Q: What chemical problem does this site on the bacterial ChsH2 rubredoxin-like zinc ribbon domain-containing protein pose?

A: It mixes aromatic and aliphatic side chains with polar and charged ones, so a binder must cover greasy surface without stranding groups that need water or a partner. All structures and binding outcomes here come from computed models of the complex, not from measurement.

Q: Here is the target: MIDFSMYELKEPKISAYRCESCGTLYYPAPMVCKTCNCRRDPVTDRGWEKFDLEGPCTLLSWTRLWNLPEGYTKKNMLFGIVEFENGLRASGQLEVDEPKTGMKLVSTVVESDERPGNPVKVFVFKQ

And the starting minibinder, of 68 residues: GKDLEVFVQPFEADDDRFYFVILFHVKGKLYAAPVVFRKKDVVTVRSDKFTVYVEVDGDRISVYVEDN

Folding the sequences together gives this model.
Amino acid sequence: MIDFSMYELKEPKISAYRCESCGTLYYPAPMVCKTCNCRRDPVTDRGWEKFDLEGPCTLLSWTRLWNLPEGYTKKNMLFGIVEFENGLRASGQLEVDEPKTGMKLVSTVVESDERPGNPVKVFVFKQ
Amino acid sequence: GKDLEVFVQPFEADDDRFYFVILFHVKGKLYAAPVVFRKKDVVTVRSDKFTVYVEVDGDRISVYVEDN
């Protein structure tokens, strides 16, 4: 599922879930907890705690994207997969000089104007 | 696939278009393919090992992955 809030100049964030019955963490939210078989009601989320997935993380893998959309000032952008301290994984843009597997990063929100005159807030993983 | 992770990473949008990168993680290597599509569109991204279909219908995005 794609979080469109990043396109509306809202505060970007990653929302993760904890099954309150057993404490198992998920991103994204499952329909059924794999540990205790508790179901999630997608309307109410009763029995499931939503929390922000942020902070220190470790870079698992990375790649450089060279074919950027028309109008970008950069020639390429870095993307990666990270693992947070709680074991959950997420993808995102990297702000590092020389990415290396195992590198310690931290999530943050930056303002990007890669398309001039169109600033947006972006959730990134920074060195 | 058991050895494949696929991420759809949005990174830009304007009034008419959505800009994504499809990230697929295979055996410690991460591959990226940029896609641009409008509110009702279907895009196919092909590589040696995988074909990824991305279908956009309004606010709804569906992703399907096939091994080649």
């Amino acid at each position: 599922m794609i979080d469109f809030s990043m396109y509306e100049l809202k505060e970007p964030k990653i929302s993760a879930y904890r099954c309150e019955s057993c404490g198992t963490l998920y991103y994204p939210a499952p329909m059924v907890c794999k540990t205790c078989n508790c179901r999630r009601d997608p309307v109410t989320d009763r029995g499931w705690e939503k929390f922000d997935l942020e902070g220190p993380c470790t870079l698992l893998s990375w790649t450089r994207l060279w074919n950027l959309p028309e109008g970008y000032t950069k020639k390429n952008m870095l993307f990666g997969i990270v693992e947070f301290e709680n074991g959950l994984r997420a993808s995102g843009q990297l702000e590092v000089d020389e990415p290396k597997t195992g590198m310690k990063l931290v999530s943050t929100v930056v303002e990007s104007d890669e398309r001039p005159g169109n600033p947006v807030k972006v959730f990134v993983f920074k060195q | 696939g058991k050895d494949l992770e696929v991420f759809v990473q949005p990174f830009e949008a304007d009034d008419d278009r959505f800009y994504f990168v499809i990230l697929f993680h295979v055996k410690g290597k991460l591959y990226a393919a940029p896609v641009v599509f409008r509110k009702k569109d279907v895009v196919t991204v092909r590589s040696d090992k995988f074909t990824v279909y991305v279908e956009v219908d309004g606010d709804r995005i569906s992703v399907y992955v096939e091994d080649n």

What comes of valine in place of Gln9, in the binder's first strand?

A: By the model, binding is about as likely as before. Neither version settles into a reliable pose, so contacts cannot be compared. The start remains the incumbent, the best design so far.

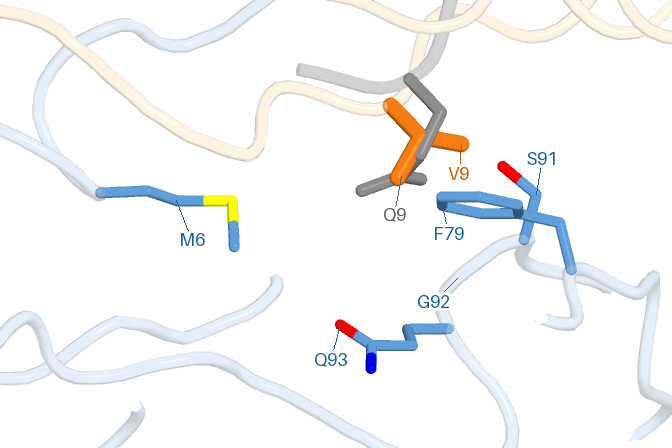
Valine (new, orange) in place of Gln9 (old, gray), with target residues including Phe79 and Ser91 in blue. Only one of the repeated predictions is pictured each time, with dashes for its possible hydrogen bonds; some don't hold up in repeat predictions, and the text doesn't count them.

Q: And tryptophan in place of loop residue Glu5, with isoleucine in place of Leu23 in the second strand?

A: The model makes binding less likely, and both are dropped. There is still no dependable pose to explain why.

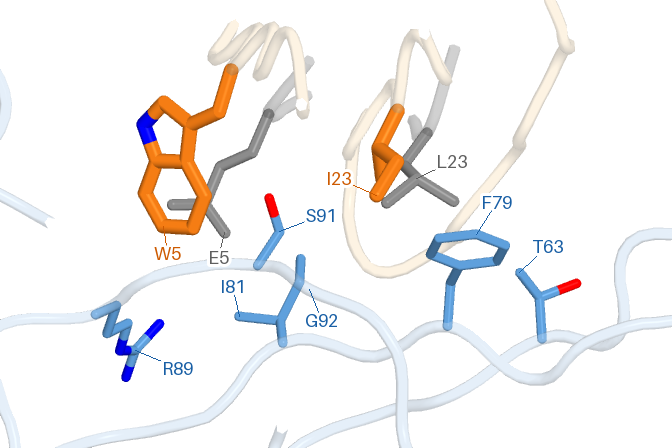
Trp5 and Ile23, with target Phe79, Ile81 and Arg89.

Q: Leucine in place of Phe11, in the first strand?

A: This is more likely to bind, by the model, and becomes the incumbent. A credible pose emerges, with Leu11 against target Phe79. The smaller, more flexible hydrophobe may fit where a ring cannot.

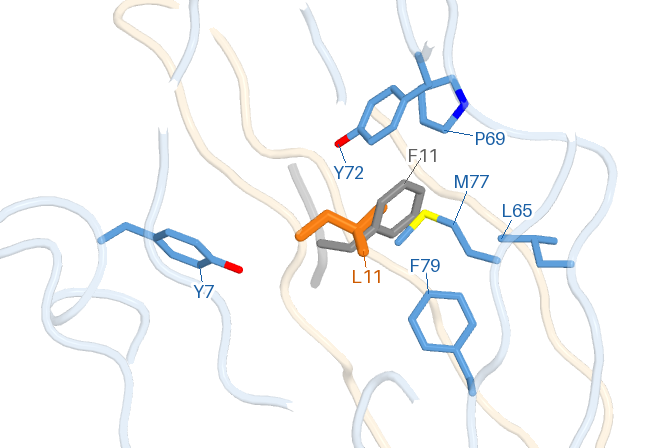
Leucine in place of Phe11, with target Pro69, Tyr72 and Phe79.

Q: What about phenylalanine in place of neighboring Glu12?

A: Predicted binding becomes more likely, and the edit stays. Glutamate offers a hydrogen bond to target Tyr72 and a salt bridge to Arg115; the ring instead lies against both and target Pro69, suggesting that covering this patch outweighs those bonds. Binder Leu11 gains contact with Pro69 as Val36 loses it, and the binder's Gly28 backbone bonds to target Ser61.

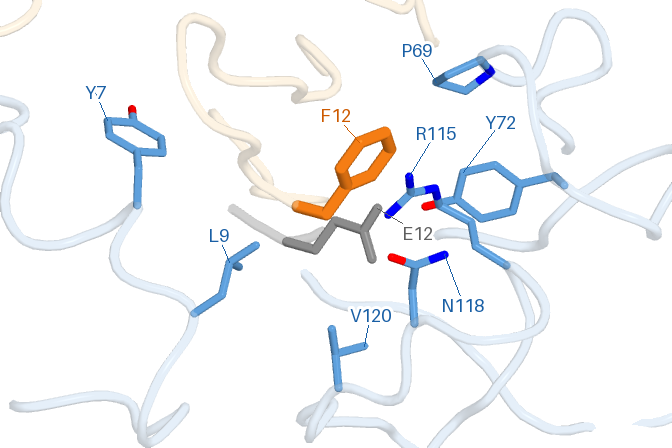
Phenylalanine in place of Glu12, with target Pro69, Tyr72 and Arg115.

Q: The next step puts glutamine in place of Phe12, glutamate in place of loop residue Gly28 and methionine in place of Arg60 in the sixth strand.

A: The prediction hardly moves, so the incumbent holds. Gln12 leaves target Pro69 and Tyr72 but hydrogen-bonds to Arg115, Glu28 loses the bond to target Ser61, and Met60 meets target Met1. Binder Asp14 and His25 gain polar contacts, so gains may offset losses.

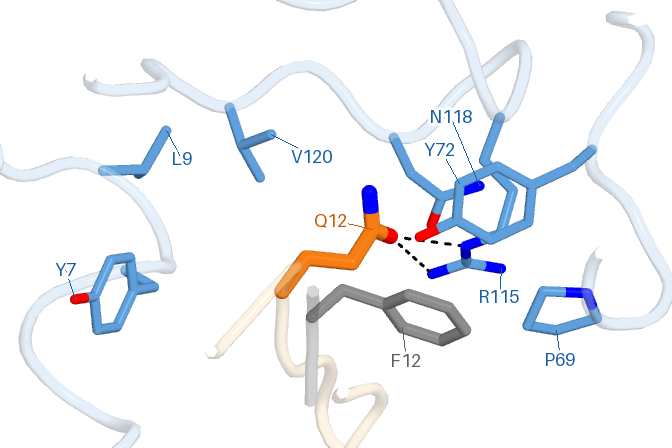
Glutamine in place of Phe12, with target Pro69, Arg115 and Val120.

Q: Glutamate in place of Gln9?

A: Binding is no more or less likely in the model, and Gln9 stays. Both residues touch target Phe79 and hydrogen-bond to Ser91. Glutamate adds a bond to the target's Gly92 backbone, perhaps offset by the cost of burying a charge.

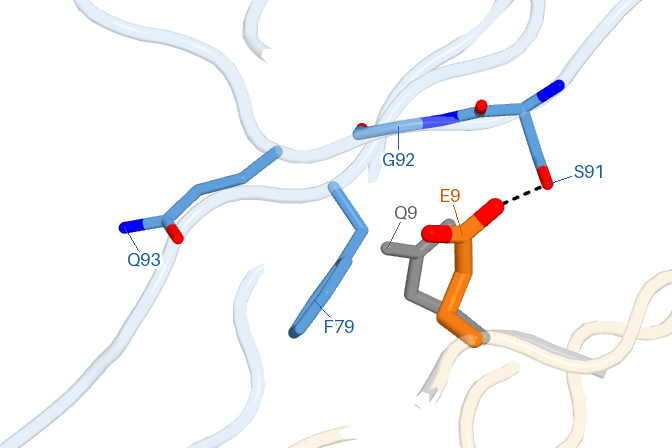
Glutamate in place of Gln9, with target Phe79, Ser91 and Gly92.

Q: How about tyrosine in place of loop residue Asp3 and glutamate in place of Asp14 in the first strand?

A: The pair is predicted more likely to bind and is carried forward. Glu14, one carbon longer, forms a salt bridge with target Arg115 that the incumbent's aspartate lacks, while position 3 makes no lasting contact either way. Binder His25 takes over from Gly28 in bonding to target Ser61, binder Ile61 meets target Ile2, and binder Glu5 loses its bridge to target Arg89. The new bridge is a plausible cause, but neither edit is isolated.

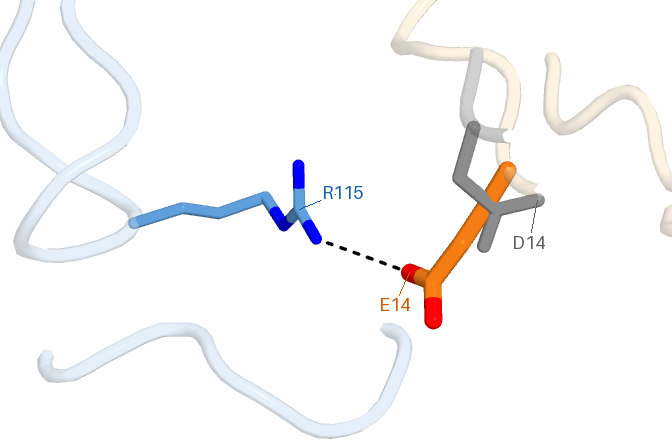
Glutamate in place of Asp14, with target Arg115.

Q: On this incumbent, what does glutamate in place of Gln9 do?

A: It leaves the modeled chance of binding level and is not kept. The bond to target Gly92 appears again, along with one from the binder's Ala13 backbone to target Asn118. Extra hydrogen bonds need not improve a design.

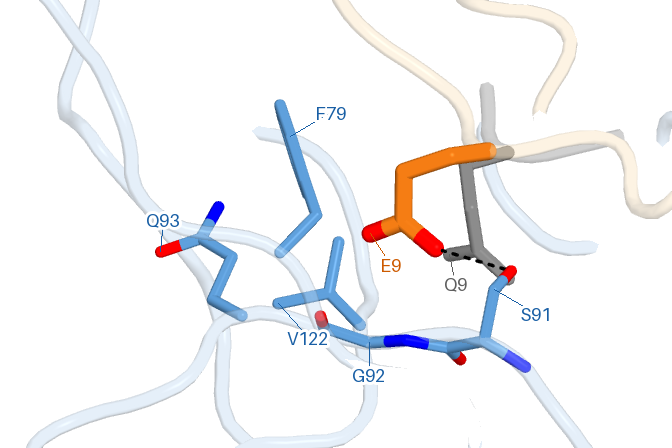
Glutamate in place of Gln9, with target Ser91, Gly92 and Val122.

Q: Phenylalanine in place of Leu11, with asparagine in place of Leu23?

A: That design is far less likely to bind, by the model. The incumbent's leucines rest on target Pro69 and Phe79 respectively, whereas the variant has no reliable pose. Bulk at 11 and polarity at 23 could both contribute.

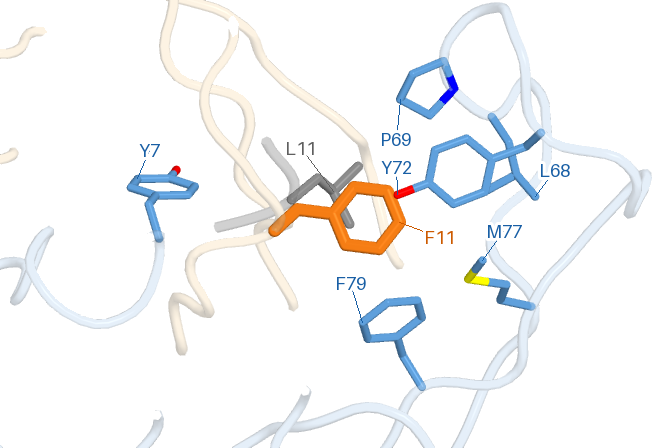
Phenylalanine in place of Leu11, with target Pro69, Tyr72 and Phe79.

Q: Proline in place of Phe7 in the first strand, plus methionine in place of Leu30 and phenylalanine in place of Tyr31 in the third?

A: Binding is predicted to be less likely. Phe7 spans target Ile81, Arg89, Ala90 and Ser91; proline, which also suits strands poorly, reaches only Ser91. Met30 preserves leucine's contacts and position 31 still just grazes target Thr63, so suspicion falls on proline. The bond from binder His25 to target Ser61 also disappears.

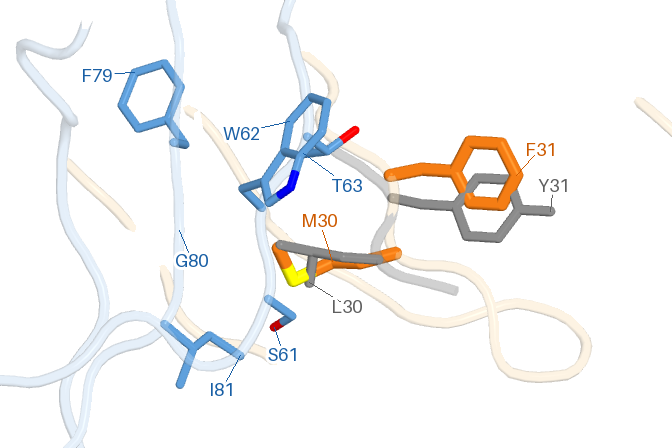
Met30 and Phe31, with target Ser61, Trp62 and Thr63.

Q: Take arginine in place of Phe12, tryptophan in place of His25 in the second strand and methionine in place of loop residue Gly58.

A: The model finds this less likely to bind. Arg12 loses target Pro69 and brings positive charge near target Arg115, probably repelling it. Trp25 touches target Ser61 and Ile81 without histidine's hydrogen bond, and Met58 finds no steady partner.

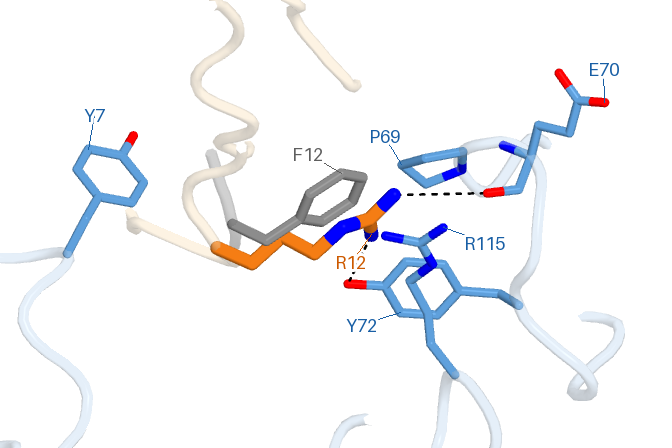
Arginine in place of Phe12, with target Tyr72 and Arg115.

Q: Leucine in place of Phe7, tyrosine in place of Leu23 and phenylalanine in place of loop residue Lys39?

A: Modeled binding becomes far less likely, with no trustworthy pose. Lys39 has no stable contact to lose, whereas Phe7 and Leu23 cover target Ile81 and Phe79. Resizing those two may spoil the fit.

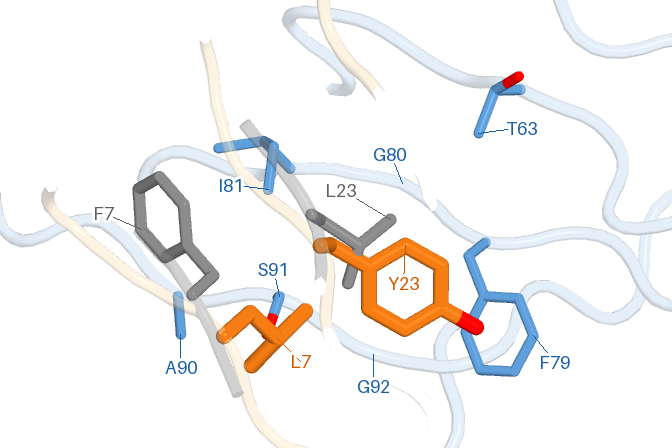
Leu7 and Tyr23 overlaid on the earlier pose, with target Phe79 and Ile81.

Q: What of leucine in place of Pro10, aspartate in place of Phe12 and, in the second strand, isoleucine in place of Phe18?

A: Together they make binding less likely in the model. Leu10 keeps target Tyr7 but loses Met6, and Asp12 trades the ring's packing for a salt bridge to target Arg115. Ile18 retains target Phe4 and Tyr7, but hydrogen bonds to target Ser91 and Tyr7 vanish elsewhere, so the blame may be shared.

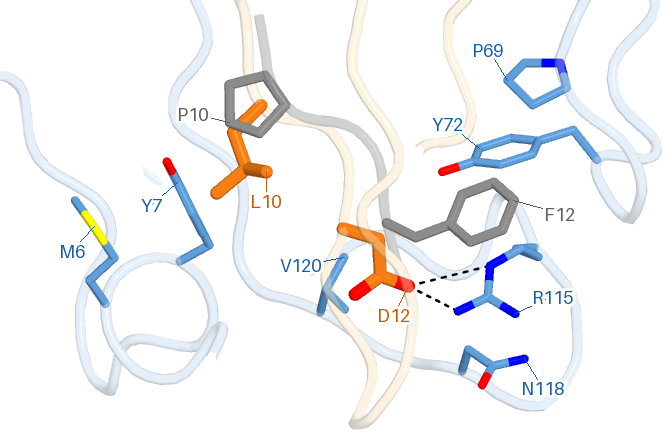
Leu10 and Asp12, with target Met6, Tyr7 and Arg115.

Q: Valine in place of Leu23?

A: It is less likely to bind, the model says. Valine still touches target Phe79, but binder His25 loses its bond to target Ser61. The shorter, beta-branched side chain may change how the strand sits.

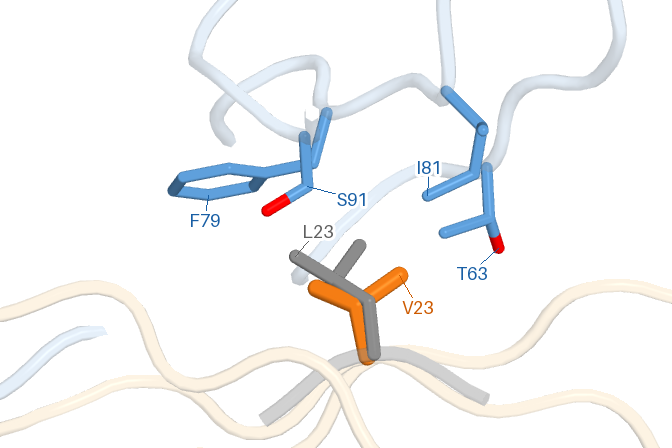
Valine in place of Leu23, with target Thr63, Phe79 and Ile81.

Q: Aspartate in place of Phe12, tryptophan in place of Phe18 and valine in place of Ala33 in the third strand?

A: This step lowers the predicted likelihood of binding. Asp12 again bridges to target Arg115 while abandoning Pro69 and Tyr72. Trp18, perhaps too large, loses the target's helical Phe4 and Tyr7, and Val33 lacks alanine's faint touch on target Leu65.

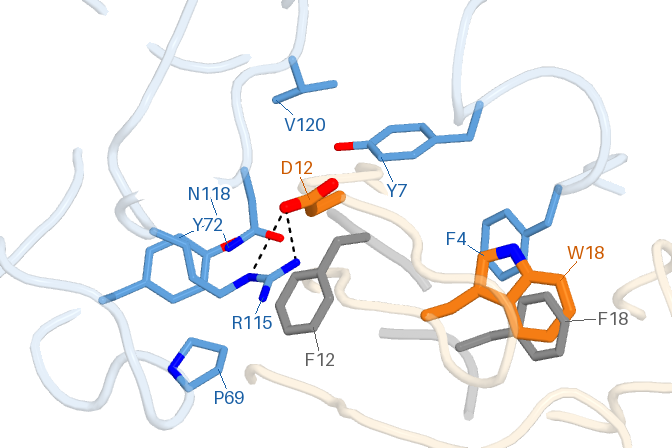
Asp12 and Trp18, with target Phe4, Tyr7 and Arg115.

Q: Glutamate in place of Gln9, glutamate in place of Arg46 in the fourth strand and phenylalanine in place of loop residue Ser47?

A: By the model, this is far more likely to bind, and all three enter the incumbent. Glu9 adds its bond to target Gly92, yet alone that edit makes no difference, and positions 46 and 47 have no steady target contact before or after. The contacts do not explain the gain.

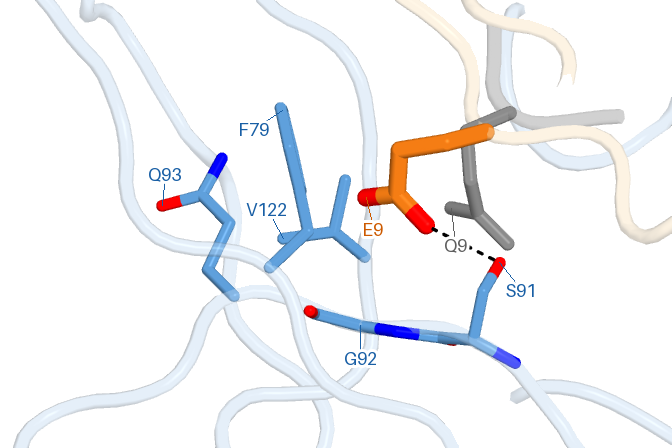
Glutamate in place of Gln9, with target Phe79, Ser91 and Gly92.

Q: Glutamate in place of Ala13 in the first strand, with leucine in place of Pro34 and lysine in place of Val35 in the third?

A: Predicted binding is far less likely, and the incumbent stands. Ala13 sits against target Tyr7 and Pro34 against target Asn67, while Val35 has no regular partner. Larger residues may crowd those contacts, but the variant gives no reliable pose to check.

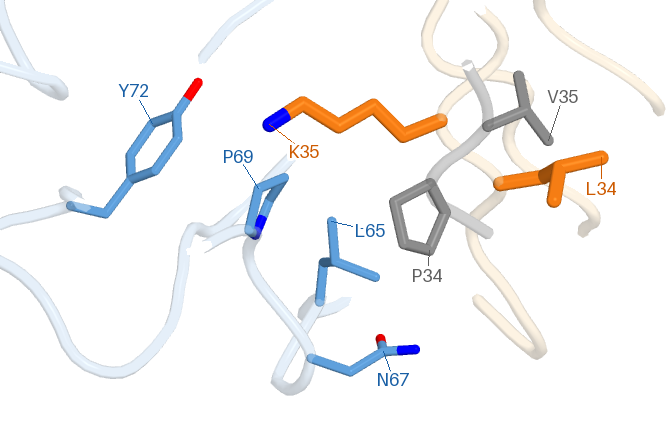
Leu34 and Lys35 overlaid on the earlier pose, with target Leu65 and Asn67.

Q: Which design comes out best?

A: The one carrying Tyr3, Glu9, Leu11, Phe12, Glu14, Glu46 and Phe47. Its interface is confidently modeled, and it is predicted far more likely to bind than the start: GKYLEVFVEPLFAEDDRFYFVILFHVKGKLYAAPVVFRKKDVVTVEFDKFTVYVEVDGDRISVYVEDN

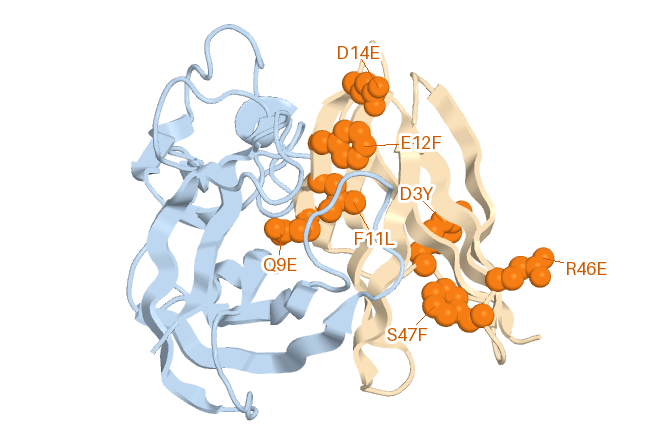
The final complex, with the target pale blue, the binder pale orange and changed side chains as orange spheres.

Q: So what does this target want from a binder?

A: The predictions favor a largely hydrophobic face with a few polar anchors. Single edits support Leu11 and Phe12, by target Pro69 and Tyr72, and Leu23 on target Phe79. Combined edits suggest keeping Phe7 on target Ile81, Phe18 and compact Pro10 and Ala13 against the target's helix, His25 bonded to target Ser61, and Glu14 paired with target Arg115. Leu30 supplies an aliphatic contact around target Trp62. Glu9, bonded to target Ser91 and Gly92, is favored only alongside Glu46 and Phe47.

The predictions disfavor phenylalanine at binder position 11, charge at 12 and every replacement tried at 23. Less certainly, they also count against proline at 7 and tryptophan at 18 or 25.